Replacements in an antibody against putative virulence-associated protein D

The surface that this antibody covered was a mostly helical patch, bordered by loops, on a bacterial target called putative virulence-associated protein D. We will follow the antibody's variable fragment across that patch, one replacement at a time. The structures and the changes in binding were all predicted by a computational model, and none was observed in an experiment.

The target had this sequence: MSSQVLHQELITPPIAYSLNFNRFTNQREVGRVYAIAFDMDIESLKQNYGDPYNNAYAEIRKVLQSHGFSPQQGSVYFGDSTVNAVTCVLAAQDLAKKLPWFAESVRDIRMLRIEEFNDLGPAVQSG

The antibody started as: VH: QVQLVQSGAEVKKPGASVKVSCKASGYTFTMYNINWMRQAPGQGLEWMGWINPGNGRTTYADKFQGRVTFTLDTSISTAYMELSRLRSDDTAVYYCARELNVVEGENYWGQGTLVTVSS VL: DVVMTQSPLSLPVTLGQPASISCRSSQSLLDDHGLNELHWYLQKPGQSPQLLIYLASLRASGVPDRFSGSGSGTDFTLKISRVEAEDVGVYYCMQDFQEPYTFGQGTKLEIK

In silico complex, binder last:
């Protein structure tokens, strides 16, 4: 059975690229990284998981980390060098398998293929 | 009821290897990571890494990278830790533990396995 | 590595009196969802460690309500409102916020 591969690029906002385009020719590139980003429906999470609903994120983190993902920011997780598109699909399936409340509480979950991951801190701090 | 039962105490010479088993029962073996820790006599606890029985992934603490290997036999719900090139400072009680369940507030440890390394 | 520092390392307590143990991490254990990835264990003499408090403040299954945890970020406290004889052992804080997972040095609680 072939895994369904979701190819969706959520690359940094276009503004970030245009602000720094002439200075970045693949600088700070993390390599081609697969990531999972998700968004939980809080009302569904309260209903299906319960309170305090924030504890649910600890469980999601444990499952994702066990598949080679690490938290980056919020609900965005980057895969290590061994993670590919199949890994992302299997991790998403495992979330639903291990966490019975997950499928009915998630609003959105996406696989991302990241070509560049650039720090915009200097752009905000430039003076 | 969840149980983790480890293999018995071992006495080894420096340079040898040891393989400790951890047999799980009372839950679905593939649903939780297994952590490995050790505790030298009179000392604190030290994390060695984990293995995911569902997919076979491992993580090893840098200190043990290259000397420790975690393996599984899922047909008998058993995890293994093998530590090679033993030194006298590897003398410790070795523990397996099922990862923390933050929903129920549960964490299960094996009884520990004393490994003594002496010439 | 996240360094976990406990104080005191030795804690003699009179039966029935309160006890307090401090744990400080070298970096924040507060995640982006407001959870502190800090846990407390008790290792009774001759036993494996057992979970007492998880996520800084939640009591593990079967743990008496005389045990409580508090704190956030880098500073955490375990309190026992009235120490009983069965509370003797070594207390460890532990973080699983980032690998390698690390433990504090331990606090040995004894009855005077």
């Amino acid at each position: 059975m072939s895994s369904q591969v979701l190819h969706q690029e959520l690359i940094t906002p276009p503004i970030a690229y245009s602000l720094n385009f002439n200075r970045f020719t693949n600088q700070r590139e993390v390599g081609r990284v697969y990531a999972i980003a998700f968004d939980m429906d809080i009302e569904s999470l309260k209903q299906n998981y319960g309170d305090p609903y924030n504890n649910a994120y600890a469980e999601i983190r444990k499952v994702l980390q066990s598949h080679g993902f690490s938290p980056q920011q919020g609900s965005v997780y980057f895969g290590d060098s061994t993670v590919n598109a199949v890994t992302c699909v299997l991790a998403a399936q495992d979330l639903a398998k291990k966490l019975p409340w997950f499928a009915e509480s998630v609003r959105d979950i996406r696989m991302l293929r990241i070509e560049e991951f650039n720090d915009l801190g200097p752009a905000v701090q430039s003076g | 009821q969840v149980q983790l039962v480890q293999s018995g105490a071992e006495v080894k010479k420096p340079g040898a290897s040891v393989k400790v088993s951890c047999k799980a029962s009372g839950y679905t073996f593939t649903m939780y990571n297994i952590n490995w820790m050790r505790q030298a006599p009179g000392q604190g606890l030290e994390w060695m890494g984990w293995i995911n029985p569902g997919n076979g992934r491992t993580t090893y603490a840098d200190k043990f990278q290259g000397r420790v290997t975690f393996t599984l036999d899922t047909s008998i719900s058993t995890a293994y830790m093998e530590l090679s090139r033993l030194r006298s400072d590897d003398t410790a009680v070795y523990y397996c533990a099922r990862e923390l369940n933050v929903v129920e507030g549960e964490n299960y440890w094996g009884q520990g396995t004393l490994v003594t390394v002496s010439s | 590595d996240v360094v976990m520092t406990q104080s005191p390392l030795s804690l003699p307590v009179t039966l029935g009196q309160p006890a307090s143990i401090s744990c400080r991490s070298s970096q924040s254990l507060l995640d982006d969802h407001g959870l502190n990835e800090l846990h407390w264990y008790l290792q009774k003499p001759g036993q494996s460690p057992q979970l007492l408090i998880y996520l800084a403040s939640l009591r593990a299954s079967g743990v008496p309500d005389r045990f409580s945890g508090s704190g956030s970020g880098t500073d955490f406290t375990l309190k026992i409102s009235r120490v009983e004889a069965e509370d003797v052992g070594v207390y460890y804080c532990m973080q699983d916020f980032q690998e390698p997972y690390t433990f504090g040095q331990g606090t040995k609680l004894e009855i005077k």

The prefixes H: and L: mark the antibody's heavy and light chains, and residues without a prefix belong to the target. Numbering is sequential along each chain and follows no antibody convention. Each round was compared with the reference, the best design up to that point, which at first was the starting antibody.

Round 1. Aspartate in place of H:Arg57 brought a large predicted loss. The arginine, in the second heavy-chain binding loop, had rested against His67 and Gly68, hydrogen-bonded to Thr82 and the His67 backbone, and formed a salt bridge with Asp80. The variant could not be placed reliably on the target. Presumably a short, negative side chain was a poor partner for the negative Asp80. The arginine stayed.

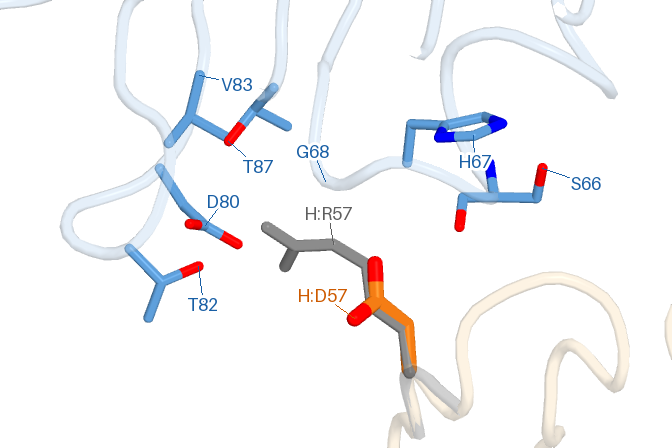
Aspartate in place of H:Arg57, overlaid on the earlier pose near His67, Gly68, Asp80 and Thr82, with the old side chain gray, the new one orange and target residues blue. Dashes in these pictures mark polar contacts in a single prediction; some don't hold up in repeat predictions, and the text doesn't count them.

Round 2. Threonine in place of L:Leu55, in the second light-chain loop, left predicted binding about the same. Either side chain only grazed Asn55, so there was probably little to lose. Elsewhere, L:Leu58 met Pro52 while L:Leu35 came away from Asn54. The reference kept its leucine.

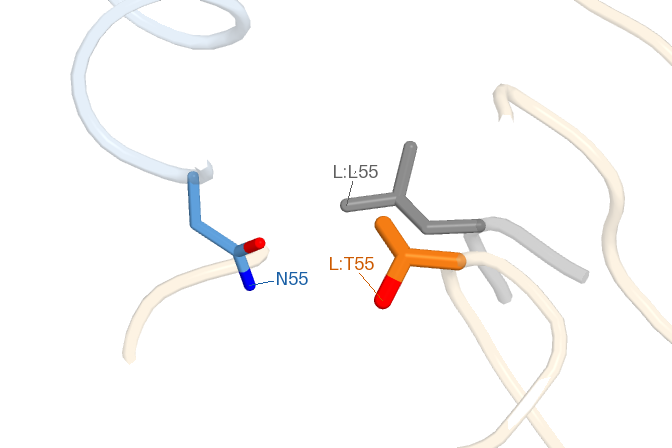
Threonine in place of L:Leu55, beside the target's Asn55.

Round 3. With aspartate in place of H:Glu99 came a predicted gain. In the third heavy-chain loop, the glutamate had hardly reached Lys62, whereas the aspartate lay against it and formed a salt bridge. Notice that the charge did not change: the shorter side chain seems to have held it in a more useful spot. This variant became the reference.

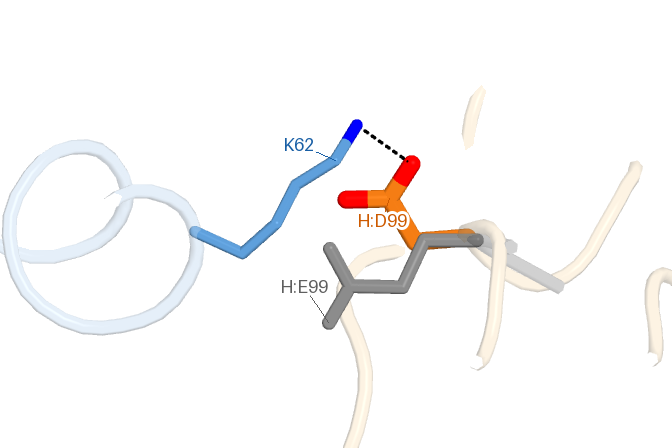
Aspartate in place of H:Glu99, beside the target's Lys62.

Round 4. Histidine in place of H:Asn55 produced a large predicted loss. From the second heavy-chain loop, the asparagine had hydrogen-bonded to His67 and the backbone of Ser66. No trustworthy arrangement emerged for the histidine variant, so we can only infer that its ring fitted badly where a compact amide had sat. The reference stood.

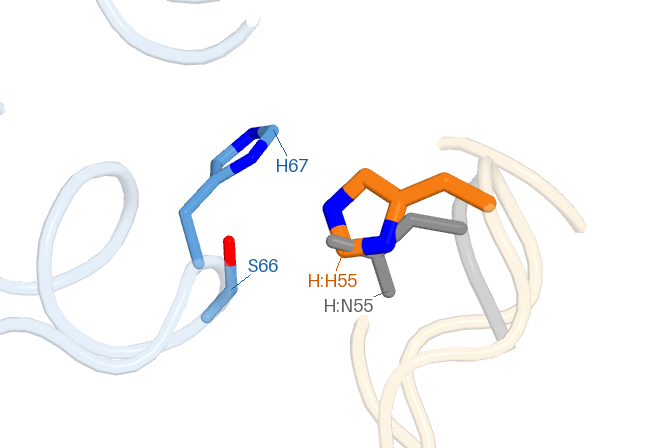
Histidine in place of H:Asn55, with the target's Ser66 and His67.

Round 5. Tyrosine in place of L:Glu37, in the first light-chain loop, gave a large predicted gain. The glutamate's salt bridge with Arg61 gave way to packing against Ala58 and Arg61. Elsewhere, H:Val103 met Tyr49, an intermittent hydrogen bond from L:His33 to the Gly74 backbone returned, and H:Asp99 lost its salt bridge. An aromatic ring can cover an alanine methyl group and the flank of an arginine, which was apparently worth more here than pairing charges. The tyrosine joined H:Asp99 in the reference.

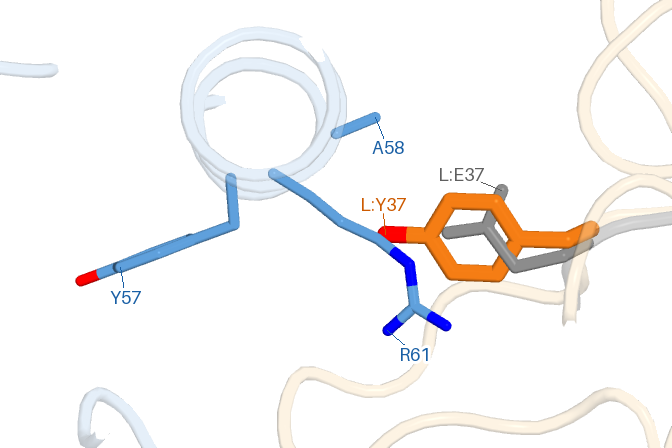
Tyrosine in place of L:Glu37, with the target's Tyr57, Ala58 and Arg61.

Round 6. Predicted binding hardly moved with aspartate in place of H:Thr30. The threonine, in the first heavy-chain loop, had only brushed Lys98, and the aspartate formed a salt bridge with Lys97. A charge pair at the edge of an interface competes with water, which may be why this one added so little. It was not carried forward.

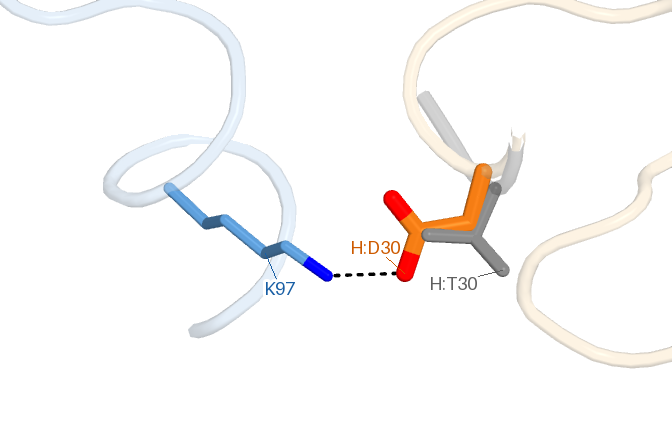
Aspartate in place of H:Thr30, beside the target's Lys97.

Round 7. Alanine in place of L:Leu55 led to a predicted loss. In this reference the leucine leaned on Ala58, while alanine made no lasting contact, although H:Val103 picked up Glu59. Alanine was perhaps too small to fill the space. Recall that threonine had been tolerated, but it was larger than alanine and was tried when this position made little contact. Leucine remained.

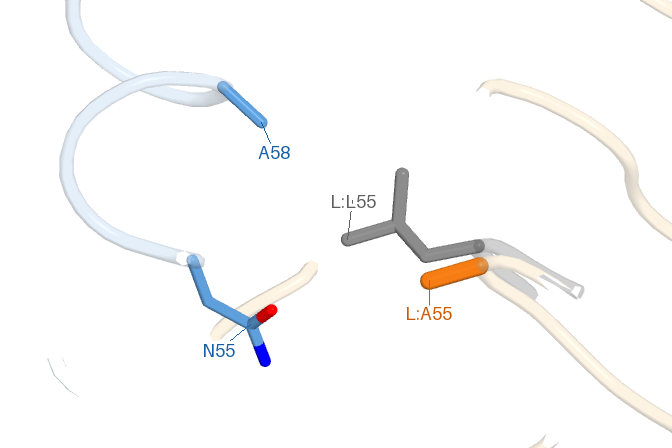
Alanine in place of L:Leu55, with the target's Asn55 and Ala58.

Round 8. Tyrosine in place of H:Asn52 made no appreciable difference to the prediction. The asparagine, in the second heavy-chain loop, had sat against Ser66 and hydrogen-bonded to its side chain and backbone. Tyrosine lay against Ser66, His67 and Lys98 and hydrogen-bonded to Asp94 and Lys98. Around it, H:Asn33 bonded to Ser66, H:Met31 traded contact with Lys97 for a backbone hydrogen bond to Lys98, and H:Asp99 regained its salt bridge. One polar network seems to have substituted for another, and the asparagine was kept.

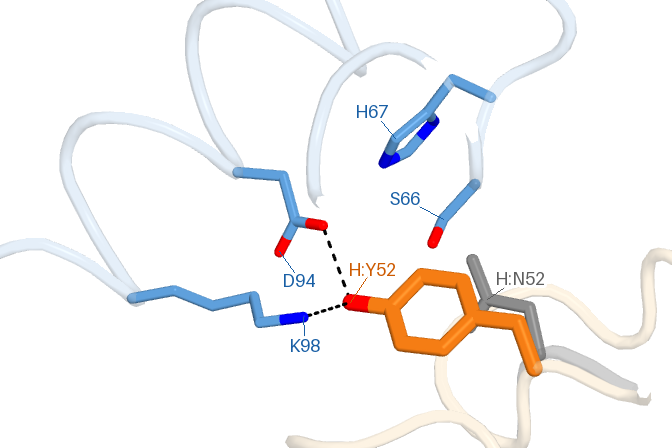
Tyrosine in place of H:Asn52, with the target's Ser66, His67, Asp94 and Lys98.

Round 9. For leucine in place of H:Asn52, the result was a large predicted loss. Leucine still touched Ser66, but its side chain could form no hydrogen bonds. The neighbouring H:Asn55 also lost its bonds to Ser66 and His67, and H:Trp50 parted from Gln65. Taken with the tyrosine result, this suggested that hydrogen bonding mattered more here than size. The replacement was dropped.

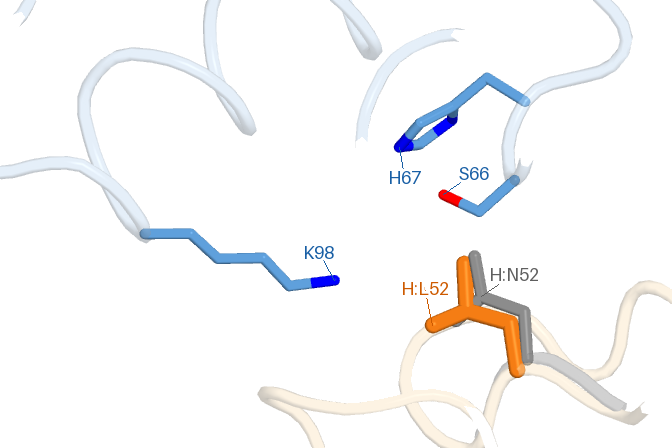
Leucine in place of H:Asn52, with the target's Ser66, His67 and Lys98.

Round 10. Glutamine in place of L:Tyr37 came out as a predicted loss. It kept contact with Arg61 but not Ala58. The contacts of L:Phe97 with the Arg61 side chain, H:Val103 with Tyr49 and L:His33 with Gly74 also thinned or disappeared. A restored H:Asp99 salt bridge and new packing by H:Val102 and H:Val103 did not compensate. The breadth of the ring was probably what counted, and tyrosine stayed.

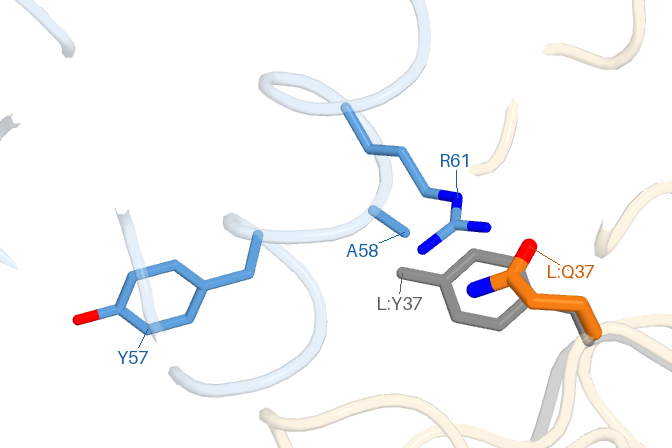
Glutamine in place of L:Tyr37, with the target's Tyr57, Ala58 and Arg61.

Round 11. Valine in place of L:His33, in the first light-chain loop, meant a predicted loss. Valine preserved the packing against Tyr57 and the backbone hydrogen bond to Asn54, but gave up the histidine's bonds to Ser75 and the Gly74 backbone. L:Leu55 also slipped off Ala58. That target loop appeared to need a polar partner, and the histidine was retained.

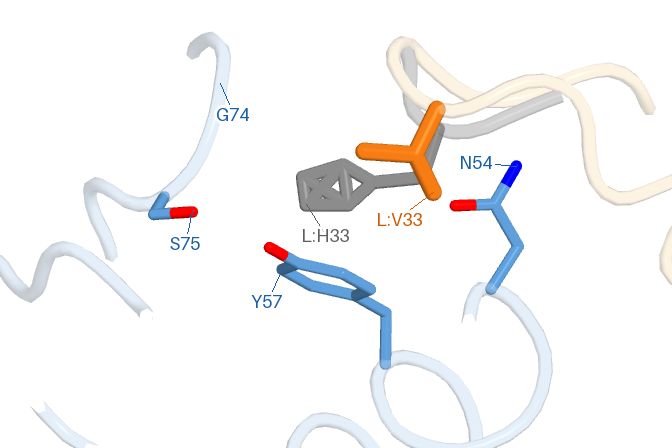
Valine in place of L:His33, with the target's Asn54, Tyr57, Gly74 and Ser75.

Round 12. When glutamine stood in place of H:Asn55, a loss was predicted. It rested against His67 without the asparagine's hydrogen bonds to that residue and Ser66. Farther away, H:Val103 met Glu59 and L:Leu55 left Ala58. The amide was the same, but an extra methylene probably carried it out of position. Like histidine, glutamine was larger than the asparagine, which stayed.

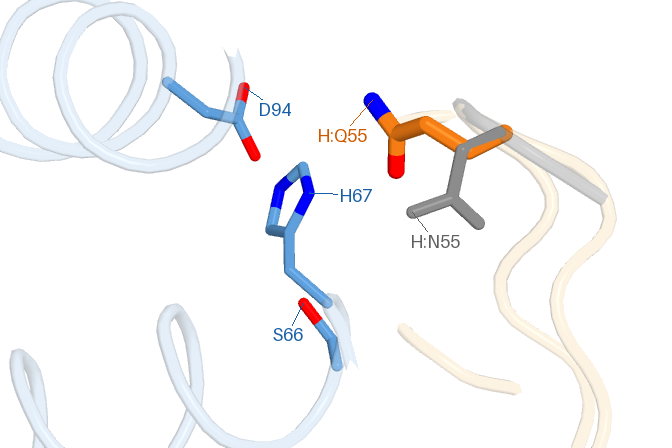
Glutamine in place of H:Asn55, with the target's Ser66, His67 and Asp94.

Round 13. Glutamate in place of L:Asp31 was predicted to be roughly neutral. From the first light-chain loop, either acid only skimmed Arg61. L:His33 gained packing against Ser75 and lost its bond to Gly74, while H:Met31 and L:Leu55 let go of Lys97 and Ala58, respectively. Such shifts evidently could occur at little cost, a reason for caution in reading them elsewhere. The reference was unchanged.

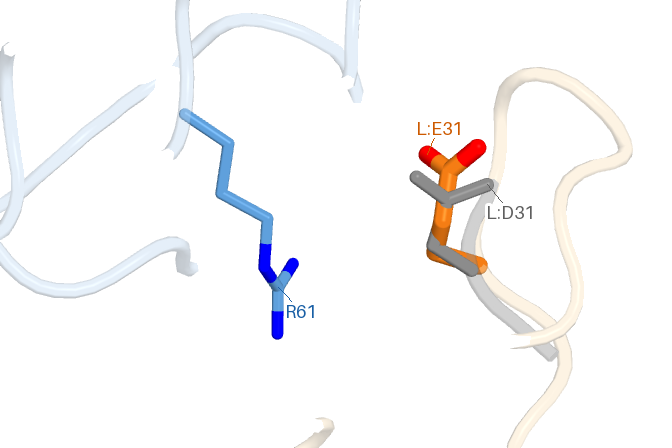
Glutamate in place of L:Asp31, beside the target's Arg61.

Round 14. Glutamine in place of L:Phe97, in the third light-chain loop, yielded neither a clear predicted gain nor a loss. The residue's backbone still hydrogen-bonded to Arg61, and the ring's packing against that arginine was exchanged for a side-chain hydrogen bond. The trade looked about even, and phenylalanine remained.

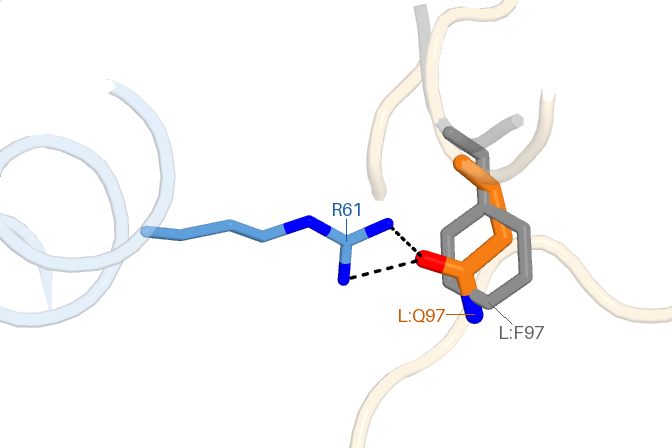
Glutamine in place of L:Phe97, beside the target's Arg61.

Round 15. With isoleucine in place of L:Phe97, predicted binding held about level. The packing against Arg61 disappeared, leaving only the backbone hydrogen bond. Phenylalanine, glutamine and isoleucine all shared that bond, so the backbone probably did the useful work here. The reference stayed as it was.

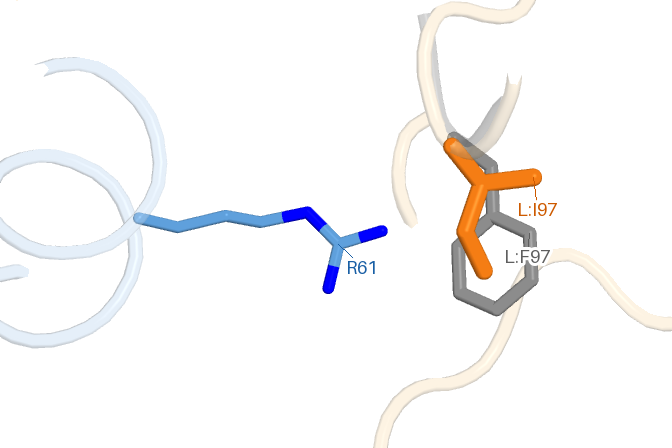
Isoleucine in place of L:Phe97, beside the target's Arg61.

Round 16. Lysine in place of H:Val103, in the third heavy-chain loop, delivered a predicted gain. Valine had simply rested against Tyr49. Lysine kept that contact, hydrogen-bonded to the Tyr49 backbone, and bonded through its own backbone to Glu59. Its long hydrocarbon stem plausibly preserved the packing while its amino group reached a partner unavailable to valine. This replacement was kept.

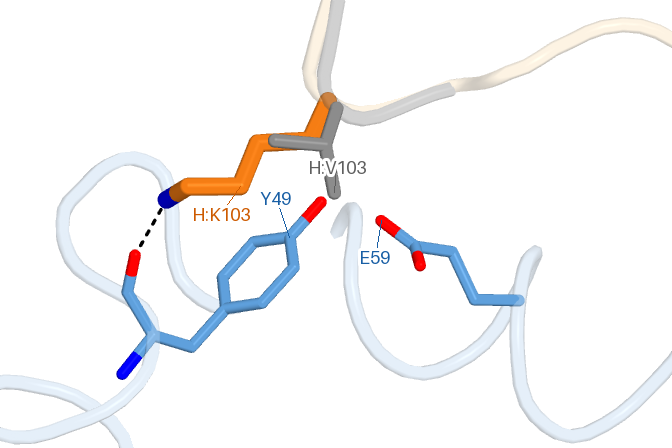
Lysine in place of H:Val103, with the target's Tyr49 and Glu59.

The best design overall therefore carried aspartate in place of H:Glu99, tyrosine in place of L:Glu37 and lysine in place of H:Val103. It showed a large predicted gain over the start, with a confidently modelled interface in which H:Asp99 again formed its salt bridge with Lys62.

Its sequence was: VH: QVQLVQSGAEVKKPGASVKVSCKASGYTFTMYNINWMRQAPGQGLEWMGWINPGNGRTTYADKFQGRVTFTLDTSISTAYMELSRLRSDDTAVYYCARDLNVKEGENYWGQGTLVTVSS VL: DVVMTQSPLSLPVTLGQPASISCRSSQSLLDDHGLNYLHWYLQKPGQSPQLLIYLASLRASGVPDRFSGSGSGTDFTLKISRVEAEDVGVYYCMQDFQEPYTFGQGTKLEIK

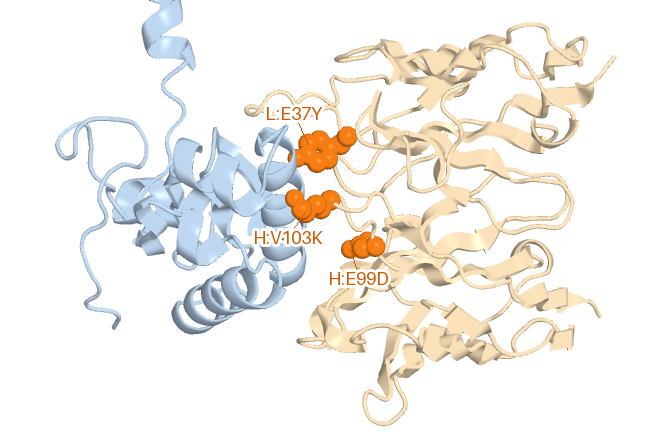
The whole final complex, with the target pale blue, the antibody pale orange and the side chains that differ from the start as orange spheres.

So what did this target want from a binder? Along its helical surface, the predictions favored an aromatic ring at L:37 over Ala58 and Arg61, a short acid at H:99 facing Lys62, and a long side chain with a hydrogen-bonding tip at H:103 beside Tyr49. Around Ser66 and His67, they favored a compact asparagine at H:55 and a hydrogen-bonding residue, asparagine or tyrosine, at H:52. For the target's loops, they preferred arginine at H:57 opposite Asp80 and histidine at L:33 next to Gly74 and Ser75.

The predictions argued against an acid at H:57, larger residues at H:55, purely hydrophobic side chains at H:52 or L:33, and trimming L:55 to alanine. They were largely indifferent to the replacements tried at H:30, L:31 and L:97, even where these added a salt bridge or a hydrogen bond.